Client: My target is a CoA-binding domain protein from Alphaproteobacteria. Its site combines helical residues, including Phe34, Ile128 and Arg132, with loop residues such as Leu103, Asp123 and Arg124.

Target: MTDQTKTALEQARRIAVVGYSANPARPSHRVAQFLQAAGYDVIAVNPGLAGQIHLGKPAVAQLSDIAGGVDLVDVFRASDAVPAIVDEVLDLDPRPQTLWLQLDITSPATQKAADAGIAVVEDRCTAIEYQRLFGAQRVTP

Starting minibinder: DESLFSNYDPEAVRLAIARKAEEFERKNGRKPNFEEFYRIVERAYYELGVPGITEEEVRRLYEEYLKQ

This is the structural model for those sequences.
């Protein structure tokens, strides 16, 4: 379990935060800021924010709007939204290396992504795992 | 960069951990083991906006919890 999370965070350079919120009280906001501060290139994905500047660049409505793709898709959407996100991920070219579902988010639909060779992490927080794994190190790619 | 961790309230975090551990004990009839306790700490931190702490620090918190 920990091996896959460490590999995913070490490999990633560009991370899409699906369900990013402009509300600073929301985990999707705080985690996105943490990942950016850790050195990742973080893109906010939220149809309601598309075109607004978040995390220093325009937010996008959907994953396919990200030119050049992403390495890790960090999902803050409810579990019942995950099947559609998996389908979206599988339609990307290039595909991400990792599909990561935040705390309390799991779905049997992620098996389709795993069968396609995408690393799947469920029910974990990217920021918490980053600090657990690299807490004395402040360097990302 | 800025201290992303400076906005949390340590007392609120400690109380949240205690509340979740009590809930675990009530539901399960036993104290959580270390892995279960780690998940309790993780959820408390996530809910209160703290990204996380090291496994070593969680072990220290667990040892203190077991003394109670």
């Amino acid at each position: 379990m920990t091996d896959q999370t460490k590999t995913a965070l070490e490999q990633a350079r560009r991370i899409a935060v699906v369900g990013y919120s402009a509300n600073p009280a929301r985990p999707s906001h705080r985690v996105a800021q943490f990942l950016q501060a850790a050195g990742y290139d973080v893109i906010a994905v939220n149809p309601g924010l598309a075109g607004q500047i978040h995390l220093g660049k325009p937010a996008v409505a959907q994953l396919s709007d990200i030119a050049g793709g992403v390495d890790l898709v960090d999902v803050f959407r409810a579990s019942d939204a995950v099947p559609a996100i998996v389908d979206e991920v599988l339609d990307l070219d290039p595909r991400p290396q990792t599909l990561w579902l935040q705390l309390d988010i799991t779905s049997p639909a992620t098996q389709k992504a795993a069968d396609a060779g995408i690393a799947v992490v469920e029910d974990r927080c990217t920021a918490i795992e980053y600090q657990r794994l690299f807490g004395a190190q402040r360097v990302t790619p | 960069d800025e201290s992303l961790f400076s906005n949390y309230d340590p007392e609120a975090v400690r109380l949240a951990i205690a509340r979740k551990a009590e809930e675990f004990e009530r539901k399960n009839g036993r104290k959580p083991n270390f892995e279960e306790f780690y998940r309790i700490v993780e959820r408390a931190y996530y809910e209160l906006g703290v990204p996380g702490i090291t496994e070593e620090e969680v072990r220290r918190l667990y040892e203190e919890y077991l003394k109670q």

Consultant: All structures and binding effects here come from computation, not measurement. Each variant is compared with the working design, the best so far.

Client: The binder's loop residue Pro51 rests against target Phe34 and forms a backbone hydrogen bond with Ile128. Judge P51I: does binding drop?

Consultant: Yes, it is predicted to drop. No reliable binding mode emerges, perhaps because the loop needs proline's rigidity.

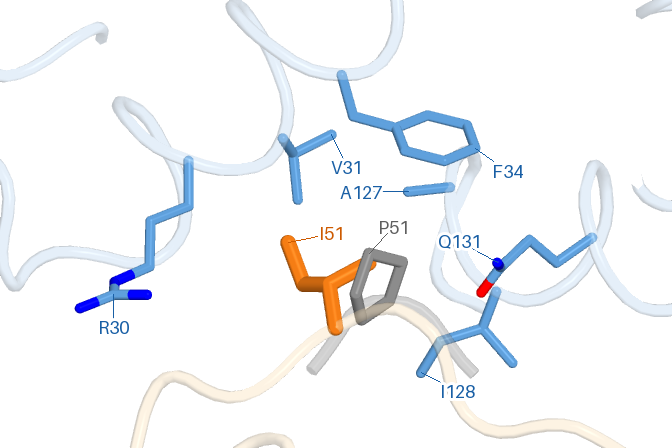
P51I near target Phe34 and Ile128, with the old side chain gray, the new one orange and target residues blue. Dashes in these pictures mark polar contacts in a single prediction; the text goes by what most predictions agree on, which may be fewer bonds.

Client: Tyr38, in binder helix 2, leans on target Arg132. Gain, loss or no change from Y38F?

Consultant: No appreciable predicted change, so the working design stays. Phenylalanine keeps that contact, suggesting the hydroxyl is dispensable here. Binder Arg39 switches from target Asp123 to Glu129.

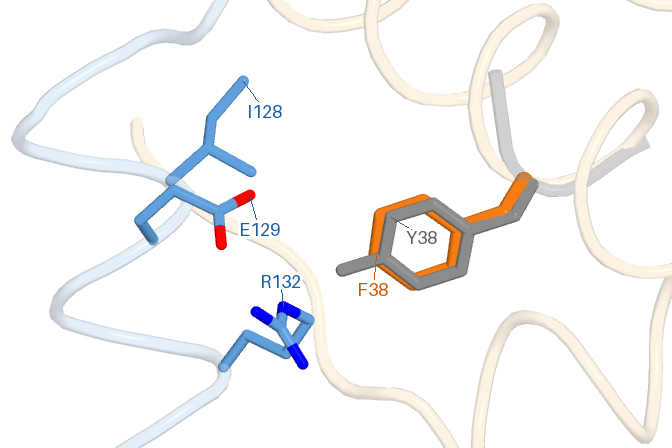
Y38F near target Glu129 and Arg132.

Client: Back at Pro51, beside target Phe34, how does P51K alter recognition?

Consultant: Predicted recognition worsens, leaving the placement uncertain. Like isoleucine, lysine lacks the ring that probably shapes this loop.

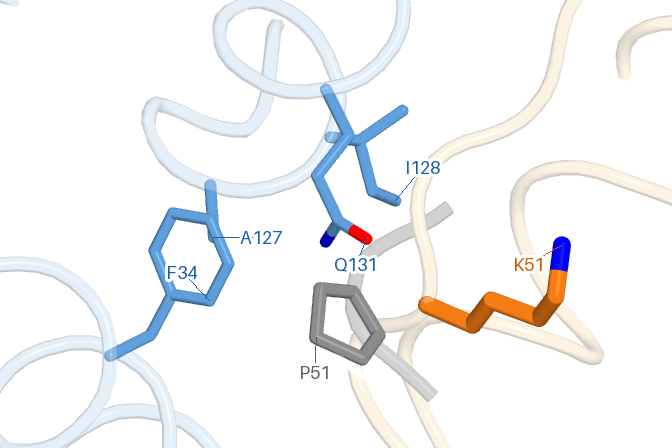
P51K near target Phe34 and Ile128.

Client: Gly49, in the same loop, only grazes target Arg30. How would binding shift with G49F?

Consultant: It is expected to weaken, with no dependable fit. There may be little room for a ring.

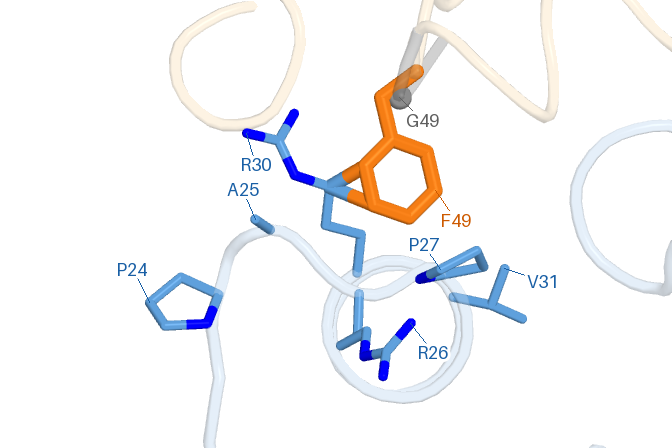
G49F near target Pro27 and Arg30.

Client: Arg39, in helix 2, salt-bridges to target Asp123, hydrogen-bonds to its backbone and lies against the similarly charged Arg124. Does binding drop with R39L?

Consultant: Yes, in the prediction, and no clear complex forms. Leucine's side chain cannot supply those polar bonds.

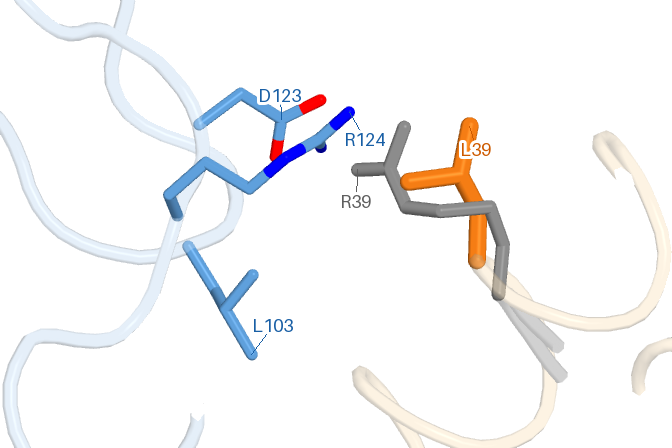
R39L near target Asp123 and Arg124.

Client: Gain, loss or no change from R39F, at that same Asp123 contact?

Consultant: A predicted loss, again without a trustworthy placement. Added nonpolar surface apparently cannot replace hydrogen bonding.

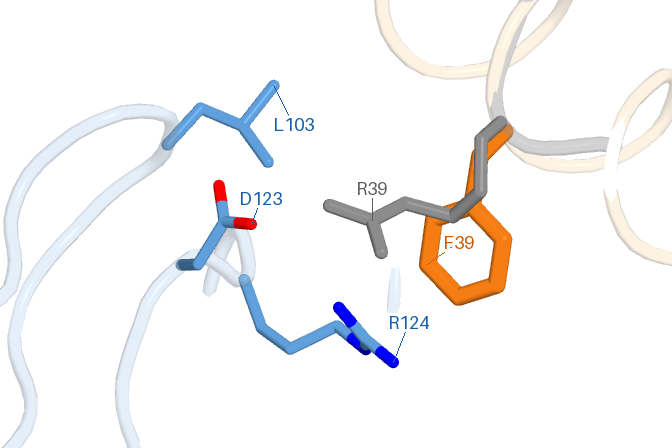
R39F laid onto the earlier design's pose, near target Asp123 and Arg124.

Client: Glu42, in helix 2, touches target Leu103 and Ile128, near the negative Glu129. How does E42K alter recognition?

Consultant: Modelled recognition worsens, and the docking becomes unclear. Lysine could complement Glu129, but nearby target Arg124 may repel it.

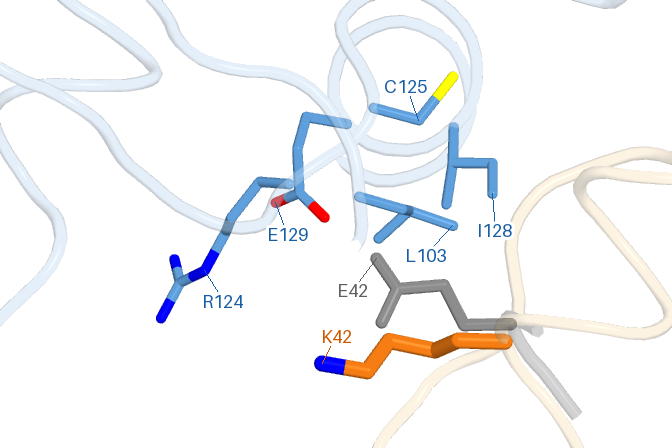
E42K near target Arg124 and Glu129.

Client: Tyr46, also in helix 2, nestles among target Pro27, Leu103, Cys125 and Ile128. How would binding shift with Y46F?

Consultant: It is predicted to weaken, with no settled orientation. The hydroxyl seems to matter, though the contacts don't show why.

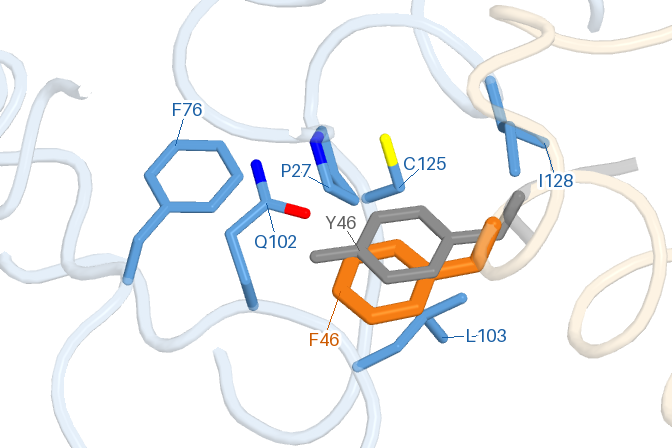
Y46F near target Pro27, Leu103 and Cys125.

Client: Judge R39H+Y46D+P51W, replacing the residues that meet target Asp123, Leu103 and Phe34, respectively. Does binding drop?

Consultant: Yes, computed binding drops, and no convincing fit remains. Losing the tyrosine or proline could be responsible, but this variant cannot separate the substitutions.

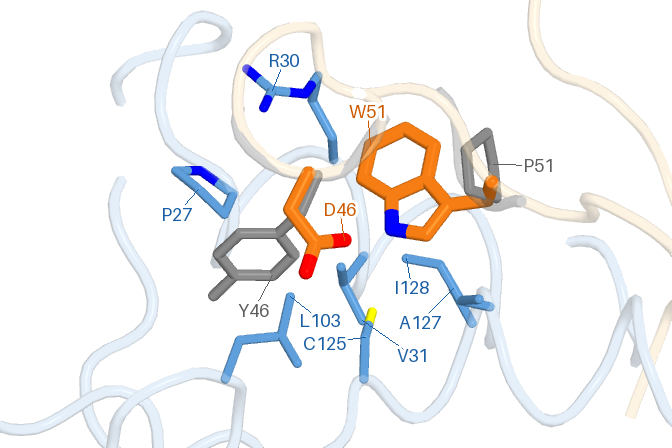
Y46D+P51W laid onto the earlier design's pose, near target Pro27, Leu103 and Ile128.

Client: Gly49 just brushes target Arg30. Gain, loss or no change from G49M?

Consultant: A predicted loss, with the placement unresolved. Flexible methionine fails like phenylalanine, so the loop may need glycine's small size or backbone freedom.

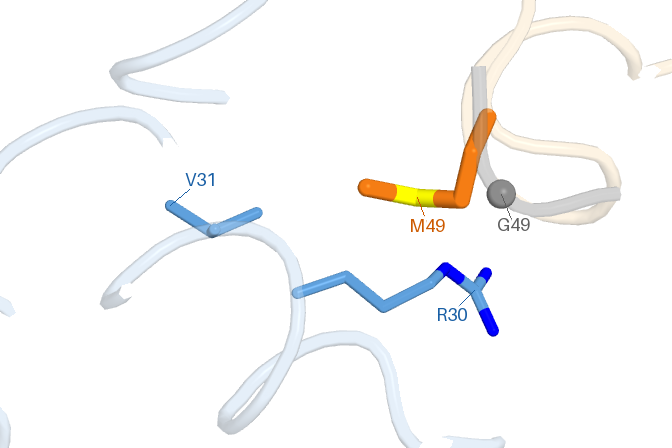
G49M near target Arg30 and Val31.

Client: Arg39 pairs with target Asp123 beside Arg124. How does R39H alone alter recognition?

Consultant: Predicted recognition improves greatly, making this the working design. Histidine keeps the bond to Asp123's backbone and hydrogen-bonds to Arg124, which also gains a salt bridge from binder Glu42. A mostly neutral side chain may ease repulsion in this setting while preserving polar bonding.

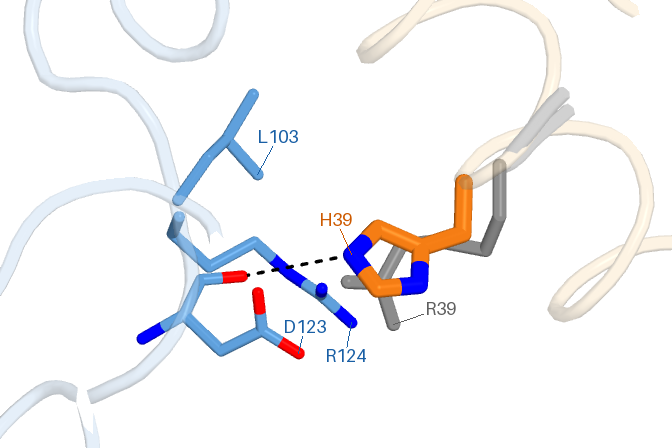
R39H near target Asp123 and Arg124.

Client: Glu55, in helix 3, holds target Arg132 through close contact, a salt bridge and a backbone hydrogen bond. How would binding shift with E55F?

Consultant: It is expected to weaken sharply, with no reliable arrangement. Removing the charge pair is the likely cause.

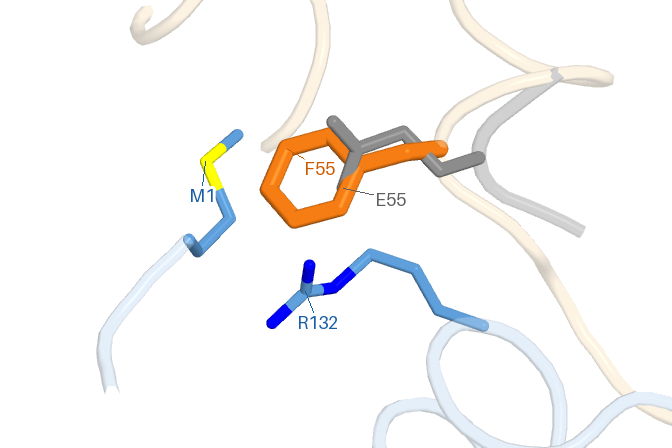
E55F laid onto the earlier design's pose, near target Arg132.

Client: Tyr45 in helix 2 skims target Ile128, loop residue Ile53 skims Gln131 and Arg132, and Val58 in helix 3 has no lasting contact. Does binding drop with Y45F+I53V+V58L?

Consultant: No, predicted binding climbs, and all three enter the working design. Phe45 settles against target Ile128, Val53 forms a backbone hydrogen bond with Arg132, and Leu58 reaches that arginine too. A snugger fit along this target helix may explain it, though no substitution can be credited individually.

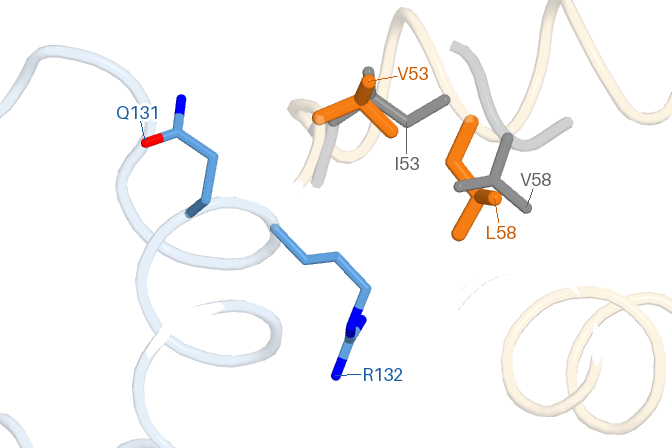
I53V+V58L near target Gln131 and Arg132.

Client: Val13, in helix 1, makes no steady target contact. Gain, loss or no change from V13L?

Consultant: Essentially no predicted change, so it is not kept. Leucine also stays off the interface.

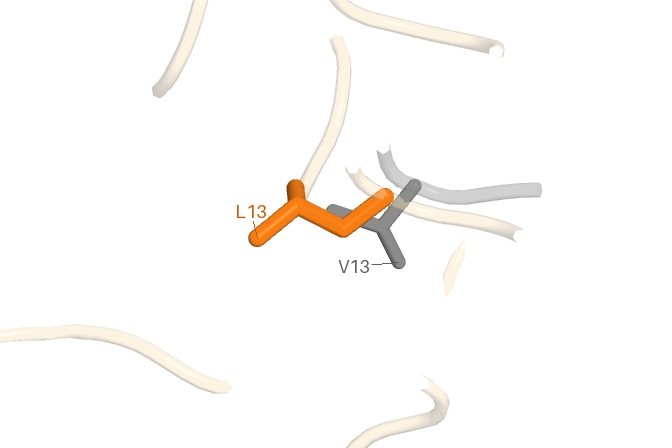
V13L, with no target residue close enough to draw.

Client: Glu42 now salt-bridges to target Arg124, hydrogen-bonds to Cys125's backbone and touches Leu103 and Ile128. In the binder's loops, Leu4 has no stable contact, while Thr54 grazes target Gln131, Arg132 and Gly135. How does L4P+E42D+T54S alter recognition?

Consultant: Modelled recognition worsens greatly. The binder repositions, with Asp42 touching target Pro27 and salt-bridging to Arg26, while Pro4 and Ser54 hold no contact. Aspartate may be too short for glutamate's partners, but the other substitutions could contribute.

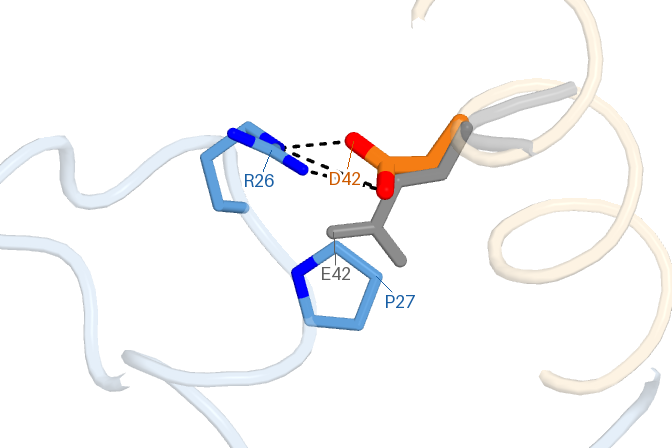
E42D near target Arg26 and Pro27, with the earlier binder laid onto the variant's pose.

Client: Glu35, in helix 2, has no persistent target partner. How would binding shift with E35D?

Consultant: It is not expected to shift much, and Glu35 stays. Aspartate preserves the charge and likewise finds no partner.

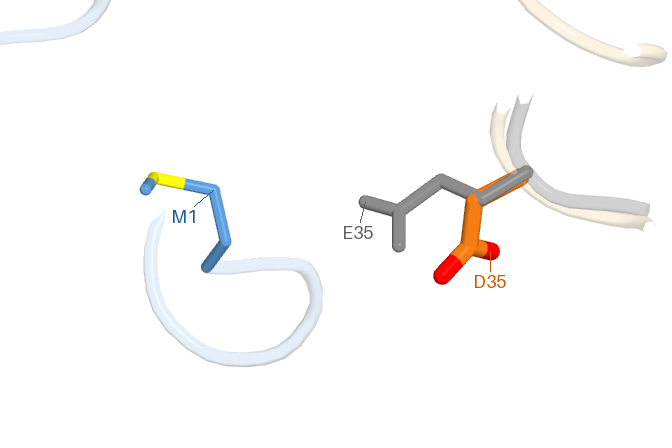
E35D near target Met1.

Client: Glu42 bonds to target Arg124 and Cys125. Judge E42R: does binding drop?

Consultant: Yes, steeply in the prediction. Arginine still touches Leu103 and Arg124, but both bonds disappear, as does binder Arg43's salt bridge to target Asp123. Placing a positive charge beside Arg124 probably hurts, consistent with the lysine result.

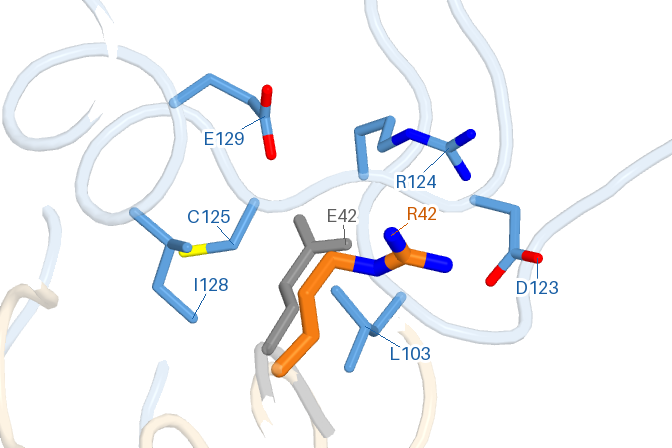
E42R near target Leu103, Arg124 and Cys125.

Client: His39 now hydrogen-bonds to target Asp123's side chain and backbone. Gain, loss or no change from H39R?

Consultant: Little predicted change, so histidine stays. Arginine keeps the backbone bond and restores the salt bridge, despite neighbouring target Arg124. Histidine's earlier advantage therefore seems to depend on the surrounding sequence, and charge repulsion alone cannot explain it.

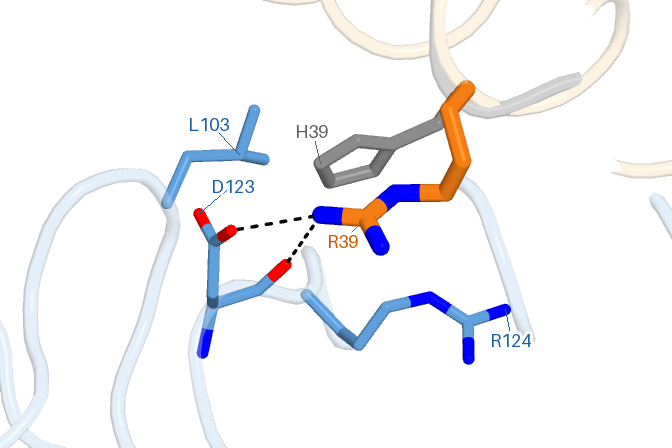
H39R near target Asp123 and Arg124.

Client: Which design comes out best?

Consultant: The one carrying R39H+Y45F+I53V+V58L, with a confidently modelled interface and far better predicted binding than the start.

Final design: DESLFSNYDPEAVRLAIARKAEEFERKNGRKPNFEEFYHIVERAFYELGVPGVTEEELRRLYEEYLKQ

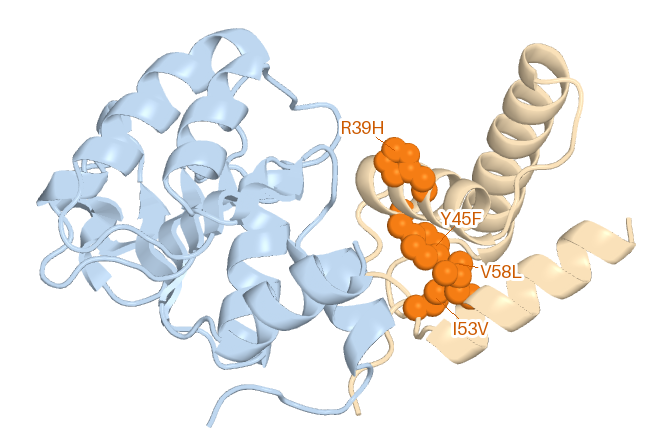
The final complex, with the target pale blue, the binder pale orange and side chains that differ from the start as orange spheres.

Client: What does this target want from a binder?

Consultant: The predictions favor an interface centred on binder helix 2. Position 39 suits a hydrogen-bond donor for target Asp123, either histidine or arginine. Position 42 suits glutamate, reaching target Arg124 and Cys125's backbone. Binder Arg43, never varied, pairs with target Asp104 and Asp123, while Tyr46 sits among target Pro27, Phe76, Leu103 and Cys125.

Along the target's Ile128 to Arg132 stretch, they favor an aromatic ring at binder position 38, negative Glu55, and Phe45, Val53 and Leu58 as a group. The binder's loop does best with Gly49 and Pro51.

They disfavor nonpolar residues at 39, positive charge at 42, removing Tyr46's hydroxyl, bulk at 49, replacing Pro51 and trading Glu55's charge for a ring. Conservative substitutions at the noncontacting positions 13 and 35 offer no predicted benefit.